# Reshaping a helical minibinder against YjbR

The binder covered a surface of the Sphingomonadales protein YjbR where loops present tyrosine, tryptophan and proline rings, flanked by histidines and by positively charged side chains on neighboring strands. All structures and binding effects described here were computed, and none was measured.

Target sequence: MKDWAAVADYALSLPETEASTSYGQPAIKTRGKMFVSTGHVDGSFHVRSPHDEKAVLIATDPDSFWQTAHYETWPGLLVRYGTHDPERVACVIARAWWDQASARQRKAYGDRP

Starting binder, 93 residues: MSNITPEELFKKLKSMSKGDYDIFVDIAFRTIESELKEGKSLKEILKGLLEELDDDIEDIEDYIKKNKKSREDVYGLKRFLEAMRELIKELLQ

Computed backbone of the complex, before any changes:
Amino acid sequence: MKDWAAVADYALSLPETEASTSYGQPAIKTRGKMFVSTGHVDGSFHVRSPHDEKAVLIATDPDSFWQTAHYETWPGLLVRYGTHDPERVACVIARAWWDQASARQRKAYGDRP
Amino acid sequence: MSNITPEELFKKLKSMSKGDYDIFVDIAFRTIESELKEGKSLKEILKGLLEELDDDIEDIEDYIKKNKKSREDVYGLKRFLEAMRELIKELLQ
């Protein structure tokens, strides 16, 4: 994904999503729960991800997925814009949405991406 | 509303963080600075921060339920966010 507009466009294509803010930064939410935001680091966006999964993302593609030391406790990570694997990035965003979704939304959607 | 200045609030939050949660303190402070420049009162800003903290704490609680208690540092993060929320509640009293 090349920029925030592309990230937001994809995120808003997911069910029951809305554009909002998180700590003064653009964010996309489902049912008031944020799963992706511009965050506070230039050239990257923030996405929710469980600790075990983000560790794998960072280990297998550190050019795309990263974090600062202060983010280690937070279940989320940073994603650089313009990665070489946009389909994997889209999957991470869809997982973040699914993890924030209600049981009804998950059932309607299907398996976790 | 308490007589605290934004700088005093920042110093207090940094002291509570003890280096471990400085990113969350820095985010909160940048939000305060930006909204003051927009003309909002500190009271309005702190009310908005309470809503953000409530959401984050709820998200962390849901995360803990889904991921079994395997990470002690996530509980530490939750306790810090709860302490920040309580301080802000006291200031708004």

Binder helices 2, 3 and 4 gathered around target Y23 and W74, while acidic residues on helix 3 faced target K33 and R48. Below, residues belong to the binder unless assigned to the target. Each candidate was built from and compared with the best design so far, and its substitutions were carried forward only where stated.

## E52A + R71H

E52 in helix 3 lay against target S22 and Y23, hydrogen bonding to the tyrosine's backbone, while loop residue R71 touched target H51. The substitutions were predicted to be damaging. No reliable binding pose emerged, but alanine's inability to form that side-chain bond may have contributed.

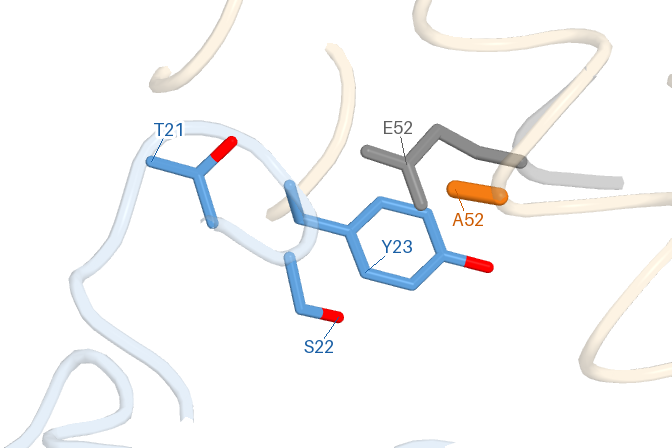
E52A beside target T21, S22 and Y23, with the old side chain gray, the new one orange and target residues blue. Dashes in these pictures mark polar contacts in a single prediction; the discussion ignores those that don't recur across predictions.

## I60F + D62E

In helix 3, I60 rested on target W74 and P75, and D62 formed a salt bridge with target K33. The modelled interaction got weaker. F60 kept both partners, but E62 made no lasting contact. Either the lost bridge or the bulkier ring could have been responsible.

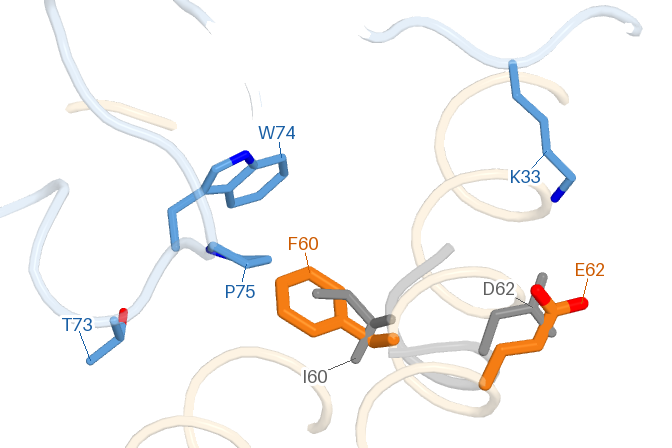
I60F + D62E near target K33, T73, W74 and P75.

## R30N + V74Y + L77M

R30 in helix 2 grazed target H40. In helix 4, V74 brushed target H51 and T73, while L77 sat against target T73 and W74. A large predicted loss followed, and the binder could not be placed with confidence. Tyrosine or the longer methionine may have disturbed the fit against this target loop.

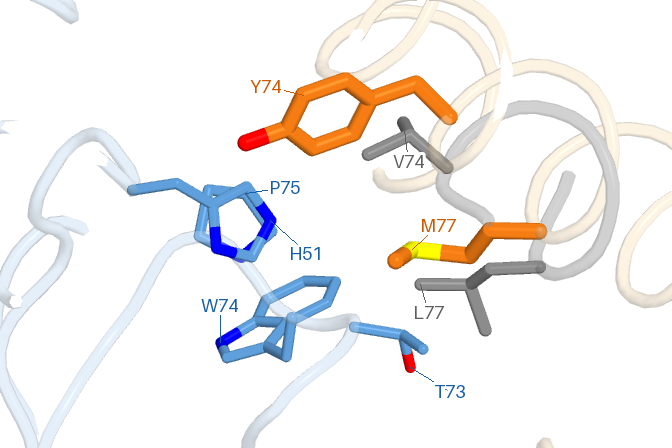
V74Y + L77M near target H51, T73, W74 and P75.

## L49R + L77F

L49 in helix 3 covered target Y23, and L77 covered target T73 and W74. This candidate was far inferior by the score and had no dependable pose. Exchanging two leucines for a charge and a rigid ring plausibly spoiled hydrophobic packing.

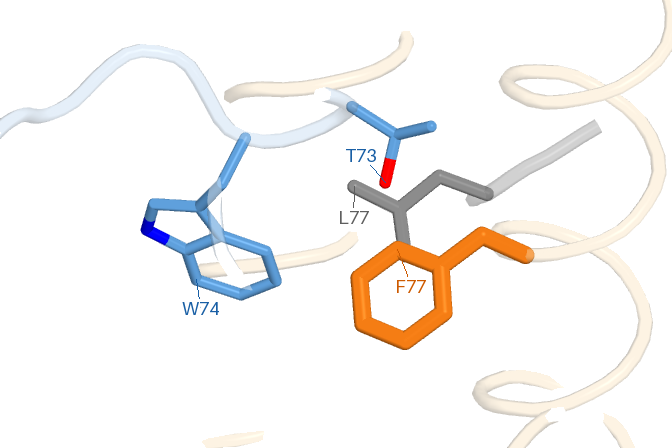
L77F beside target T73 and W74.

## D22A + D59E

D22 in helix 2 only skimmed target H70, whereas D59 in helix 3 made salt bridges with target K33 and R48. The pair was expected to reduce affinity, and its contacts remained uncertain. Glutamate preserves charge, so any harm at position 59 probably came from its extra length.

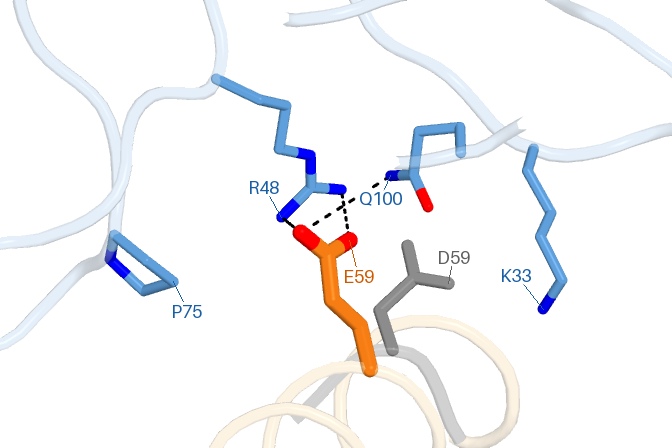
D59E among target K33, R48, P75 and Q100.

## R30N + D59G + V74I

Here the bridging D59 changed along with two peripheral residues, R30 near target H40 and V74 near target H51 and T73. The result was a predicted loss, with no trustworthy pose. Glycine removes the charged side chain and tends to loosen helices, and either effect might have mattered.

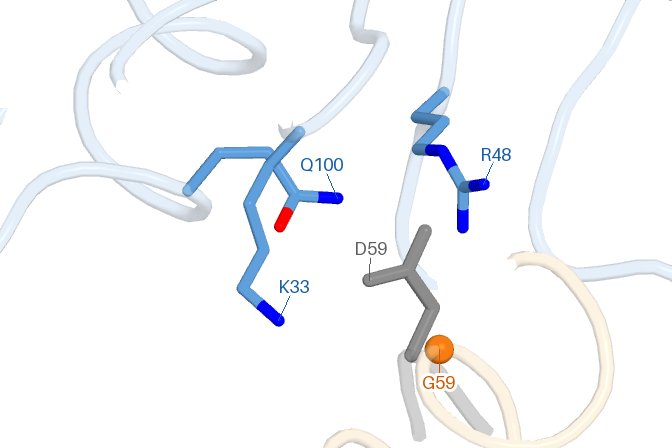
D59G near target K33, R48 and Q100.

## E52D + L53V

Two neighbors in helix 3 were shortened: E52, which contacted target S22 and Y23, and L53, which scarcely reached that tyrosine. The modelled interaction got stronger, making this the best design so far.

D52 retained the packing and the hydrogen bond to the backbone of target Y23. Elsewhere, D22 met target H70, R30 bonded to the backbone of target H40, and D59 bonded to target Q100. Shorter side chains may have let the helices settle closer, although neither substitution was tested alone.

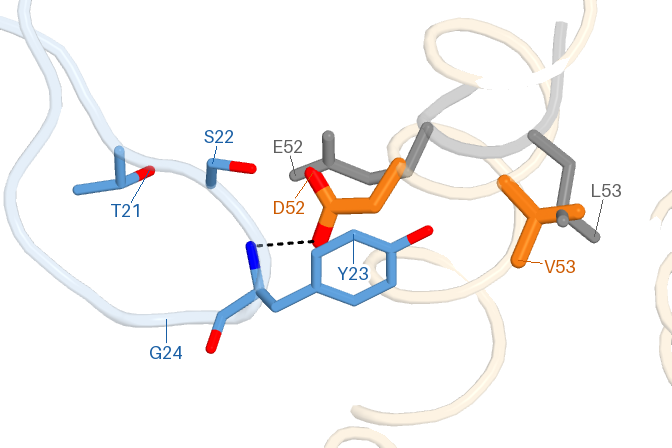
E52D + L53V beside target T21, S22, Y23 and G24.

## F24Y + D56A + I60V

F24 in helix 2 and D56 and I60 in helix 3 all touched target W74. D56 also hydrogen bonded to target Y23, and I60 reached target P75. The combination was predicted to be severely damaging.

The binder shifted. Its new tyrosine bonded to target W74, but A56 lost target Y23 and V60 lost target P75. Trimming helix 3 probably removed contacts that held it in position.

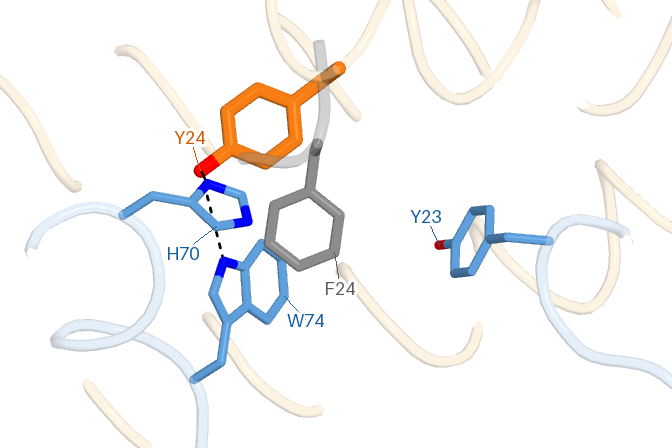
F24Y among target Y23, H70 and W74.

## I23W + A28V + V74I

In helix 2, I23 lay against target H70 and Y71, while A28 had no stable partner. V74 lightly touched target H51 and T73. These substitutions were expected to enhance affinity, and all three were kept.

W23 held the same partners, I74 packed against target T73, and V28 stayed out of contact. D55 gained a salt bridge to target K29, although some helix 2 contacts disappeared. Larger hydrophobic side chains may have filled the interface better.

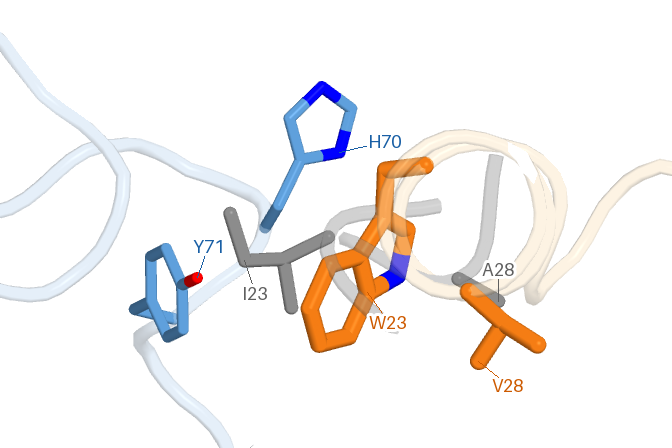
I23W + A28V with target H70 and Y71.

## D73G + I74L + L81V

Along helix 4, D73 hydrogen bonded to target T73, I74 leaned on the same threonine, and L81 touched target W74. The changes were predicted to be tolerated, with no clear gain. L74 preserved its contact, G73 lost the bond, and positions 77 and 81 disengaged from target W74. Renewed packing of I27 against target Y23 perhaps compensated.

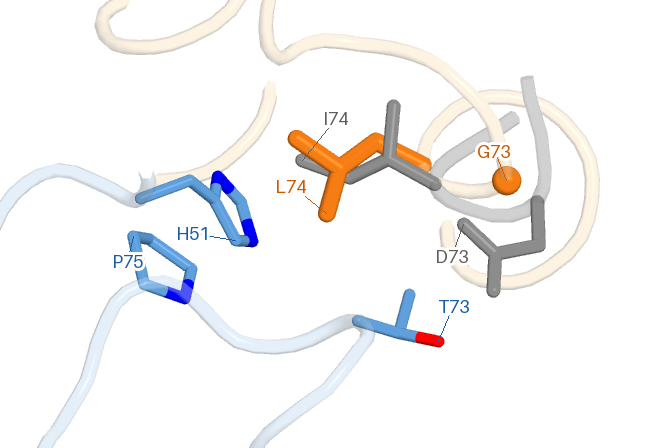
D73G + I74L near target H51, T73 and P75.

## I27L + D62S + D73F

I27 in helix 2 touched target H40, D62 paired with target K33, and D73 bonded to target T73. The modelled interaction got much weaker.

L27 added contact with target Y23, but both polar links vanished, as did the bond from Y63 to the backbone of target H51. Since glycine had been tolerated at position 73, phenylalanine's bulk seemed a likelier problem there than the missing bond.

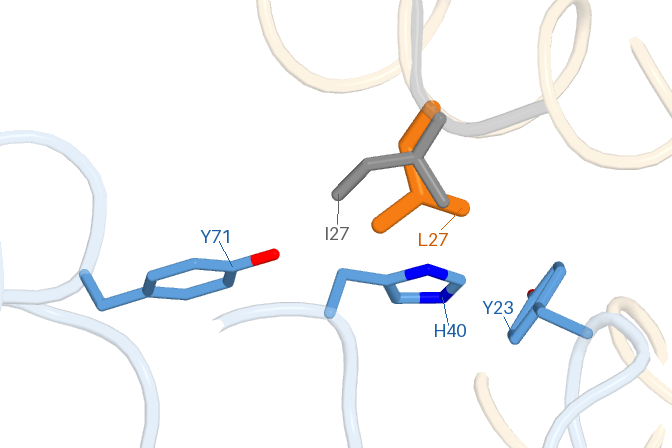
I27L among target Y23, H40 and Y71.

## D52T + E58S + D62Y

This candidate removed three acids from helix 3: D52, bonded to target Y23; E58, grazing target K33; and D62, bridging to that lysine. It was inferior by the score. Y62 found a hydrogen bond to target R106, but T52 kept only packing against target Y23. The lost polar contacts probably outweighed the new one.

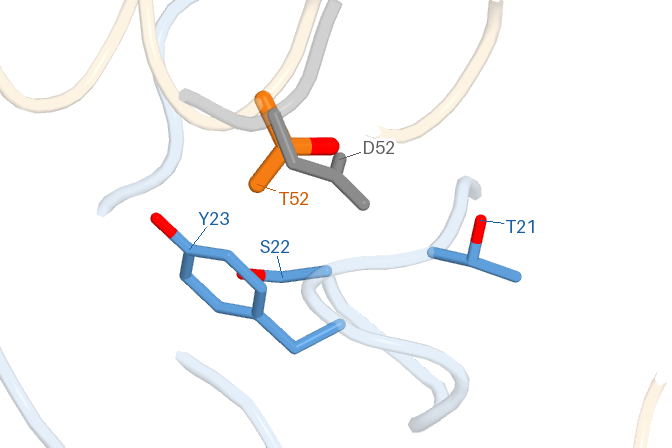
D52T beside target T21, S22 and Y23.

## F24M + D52R + D59G

F24 and D52 both engaged target Y23, while D59 linked target R48 and Q100. The predicted loss was large, and no convincing pose was found. Arginine may have been too long or unsuitably charged for this basic surface, with glycine again weakening the helix.

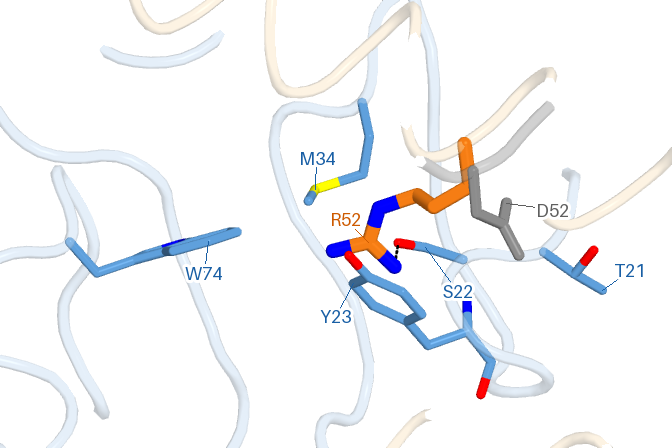
D52R near target S22, Y23, M34 and W74.

## D52E + D73E

Two aspartates, hydrogen bonded to target Y23 and T73 respectively, each grew by one methylene group. Affinity was expected to fall. E52 kept its contacts, but E73 lost its hydrogen bond and D55 lost its bridge to target K29. With charge unchanged, side-chain reach was the likely cause.

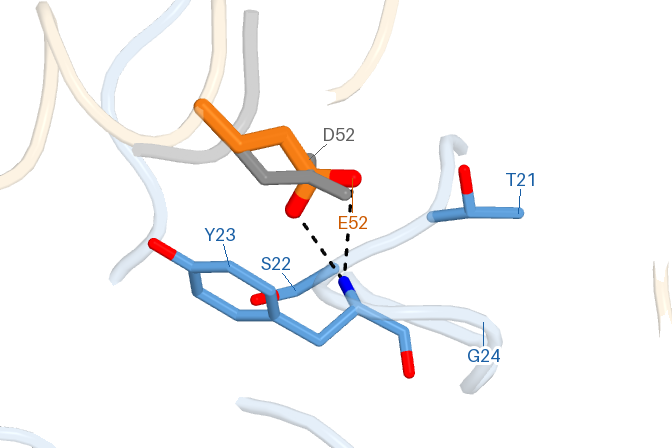
D52E beside target T21, S22, Y23 and G24.

## D55N + D59N

In helix 3, D55 and D59 formed salt bridges with target K29 and R48 respectively. Replacing both with neutral amides was predicted to be advantageous, and this became the best design so far.

N55 hydrogen bonded to target R48 and the backbones of target G32 and M34. N59 still lay against target R48 and bonded to target Q100. E51 took over target K29, and W23 and F24 reached target W74, although D62's bridge was among the contacts lost. Unlike aspartate, asparagine has a side chain that donates hydrogen bonds, which probably suited the exposed backbone.

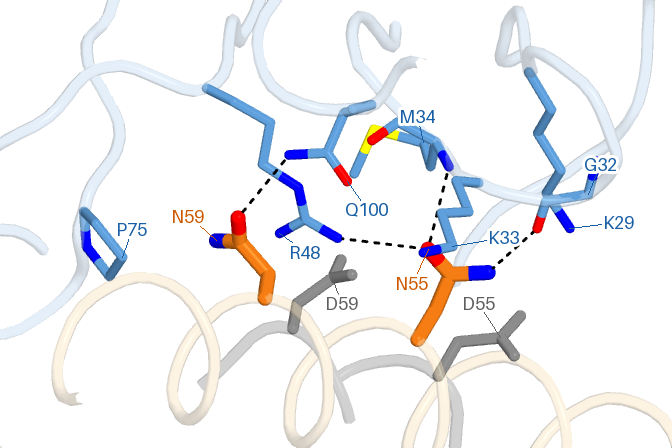
D55N + D59N among target K29, G32, M34, R48 and Q100.

## K11A + L77F + L91V

K11 in helix 1 and L91 in helix 4 had no lasting target contacts, whereas L77 spanned target T73 and W74. The candidate proved far inferior by the score. F77 retained only target W74, and N55 lost its bond to target G32. The ring may have fitted poorly, though the other substitutions could have disturbed the binder's fold.

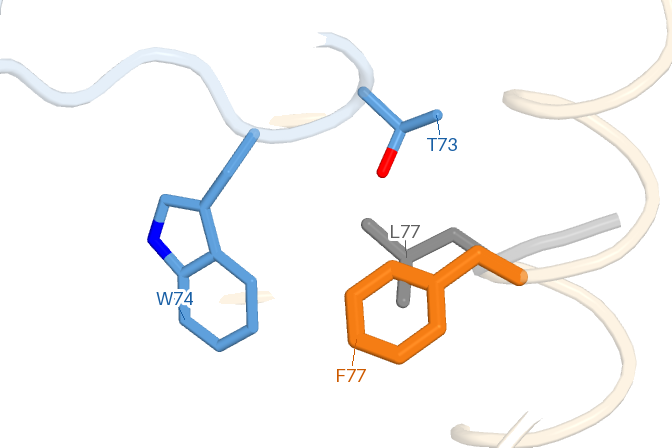
L77F with target T73 and W74.

## W23N + Y63L

W23 contacted target H70, Y71 and W74, while Y63 in helix 3 touched target P50 and bonded to target H51. Predicted binding was essentially unchanged. N23 merely brushed target H70, L63 settled against target P50 and P75, and R71 bonded to the backbone of target E72. These contacts did not fully explain why losing two rings cost so little.

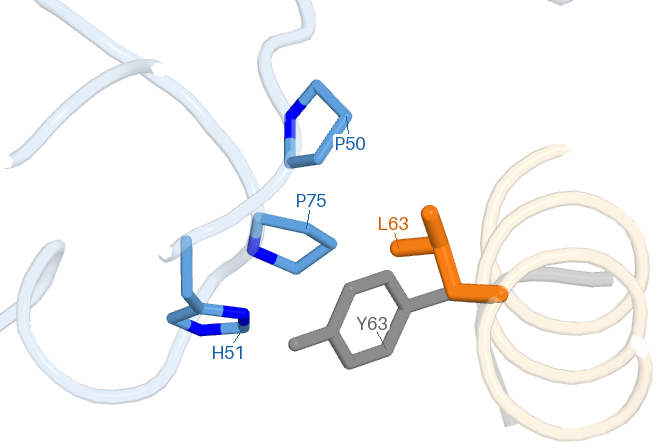
Y63L near target P50, H51 and P75.

## I60F + L77F

I60 rested against target P75, and L77 against target T73 and W74. Placing phenylalanine at both sites brought a predicted loss. F60 reached all three residues, but F77 lost target T73, and N55 and Y63 each lost a hydrogen bond. The added bulk probably displaced neighboring contacts.

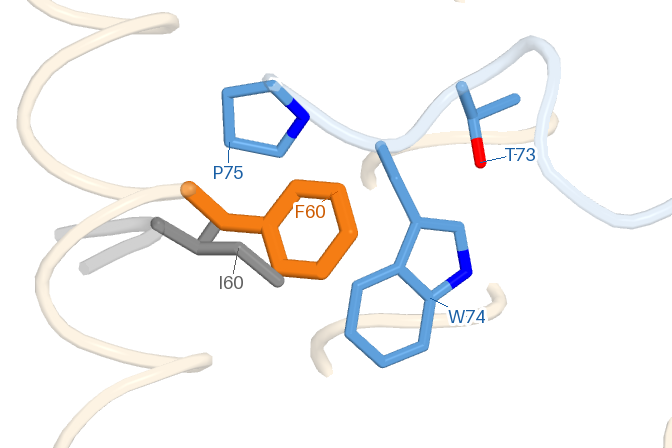
I60F beside target T73, W74 and P75.

## What the predictions favor against YjbR

The best design overall carried I23W + A28V + E52D + L53V + D55N + D59N + V74I. It was far superior to the start by the score, with a confidently predicted interface.

Final sequence: MSNITPEELFKKLKSMSKGDYDWFVDIVFRTIESELKEGKSLKEILKGLLEDVDNDIENIEDYIKKNKKSREDIYGLKRFLEAMRELIKELLQ

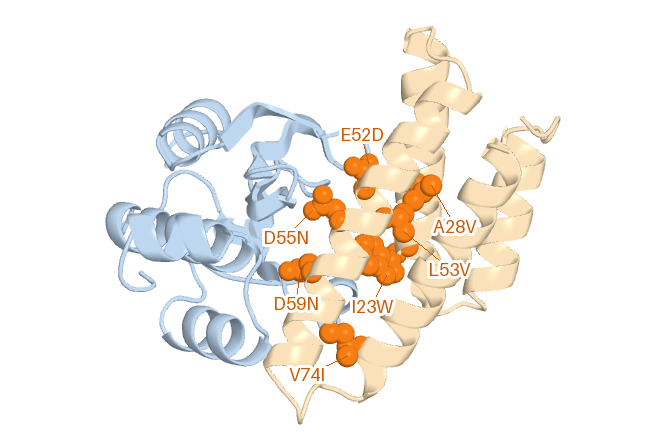
The final complex, with the target pale blue, the binder pale orange and side chains that differ from the start as orange spheres.

Because substitutions always came in groups, preferences at single positions remain inferences. The predictions favor compact polar side chains along helix 3: D52 and D56 bonding to target Y23, N55 reaching the backbone of target G32 and M34, and N59 meeting target R48 and Q100. Even on this basic surface, well-placed amides can be preferable to acids.

Around that center, they favor hydrophobic cover, with F24, L49 and V53 at target Y23, and branched aliphatic residues at positions 60, 74 and 77 against target T73, W74 and P75. W23 and Y63 extend the interface but appear replaceable together. The predictions disfavor aromatic rings at 60 or 77, glycine or glutamate at 59, replacement of D52 or D62, and joint trimming of D56 and I60.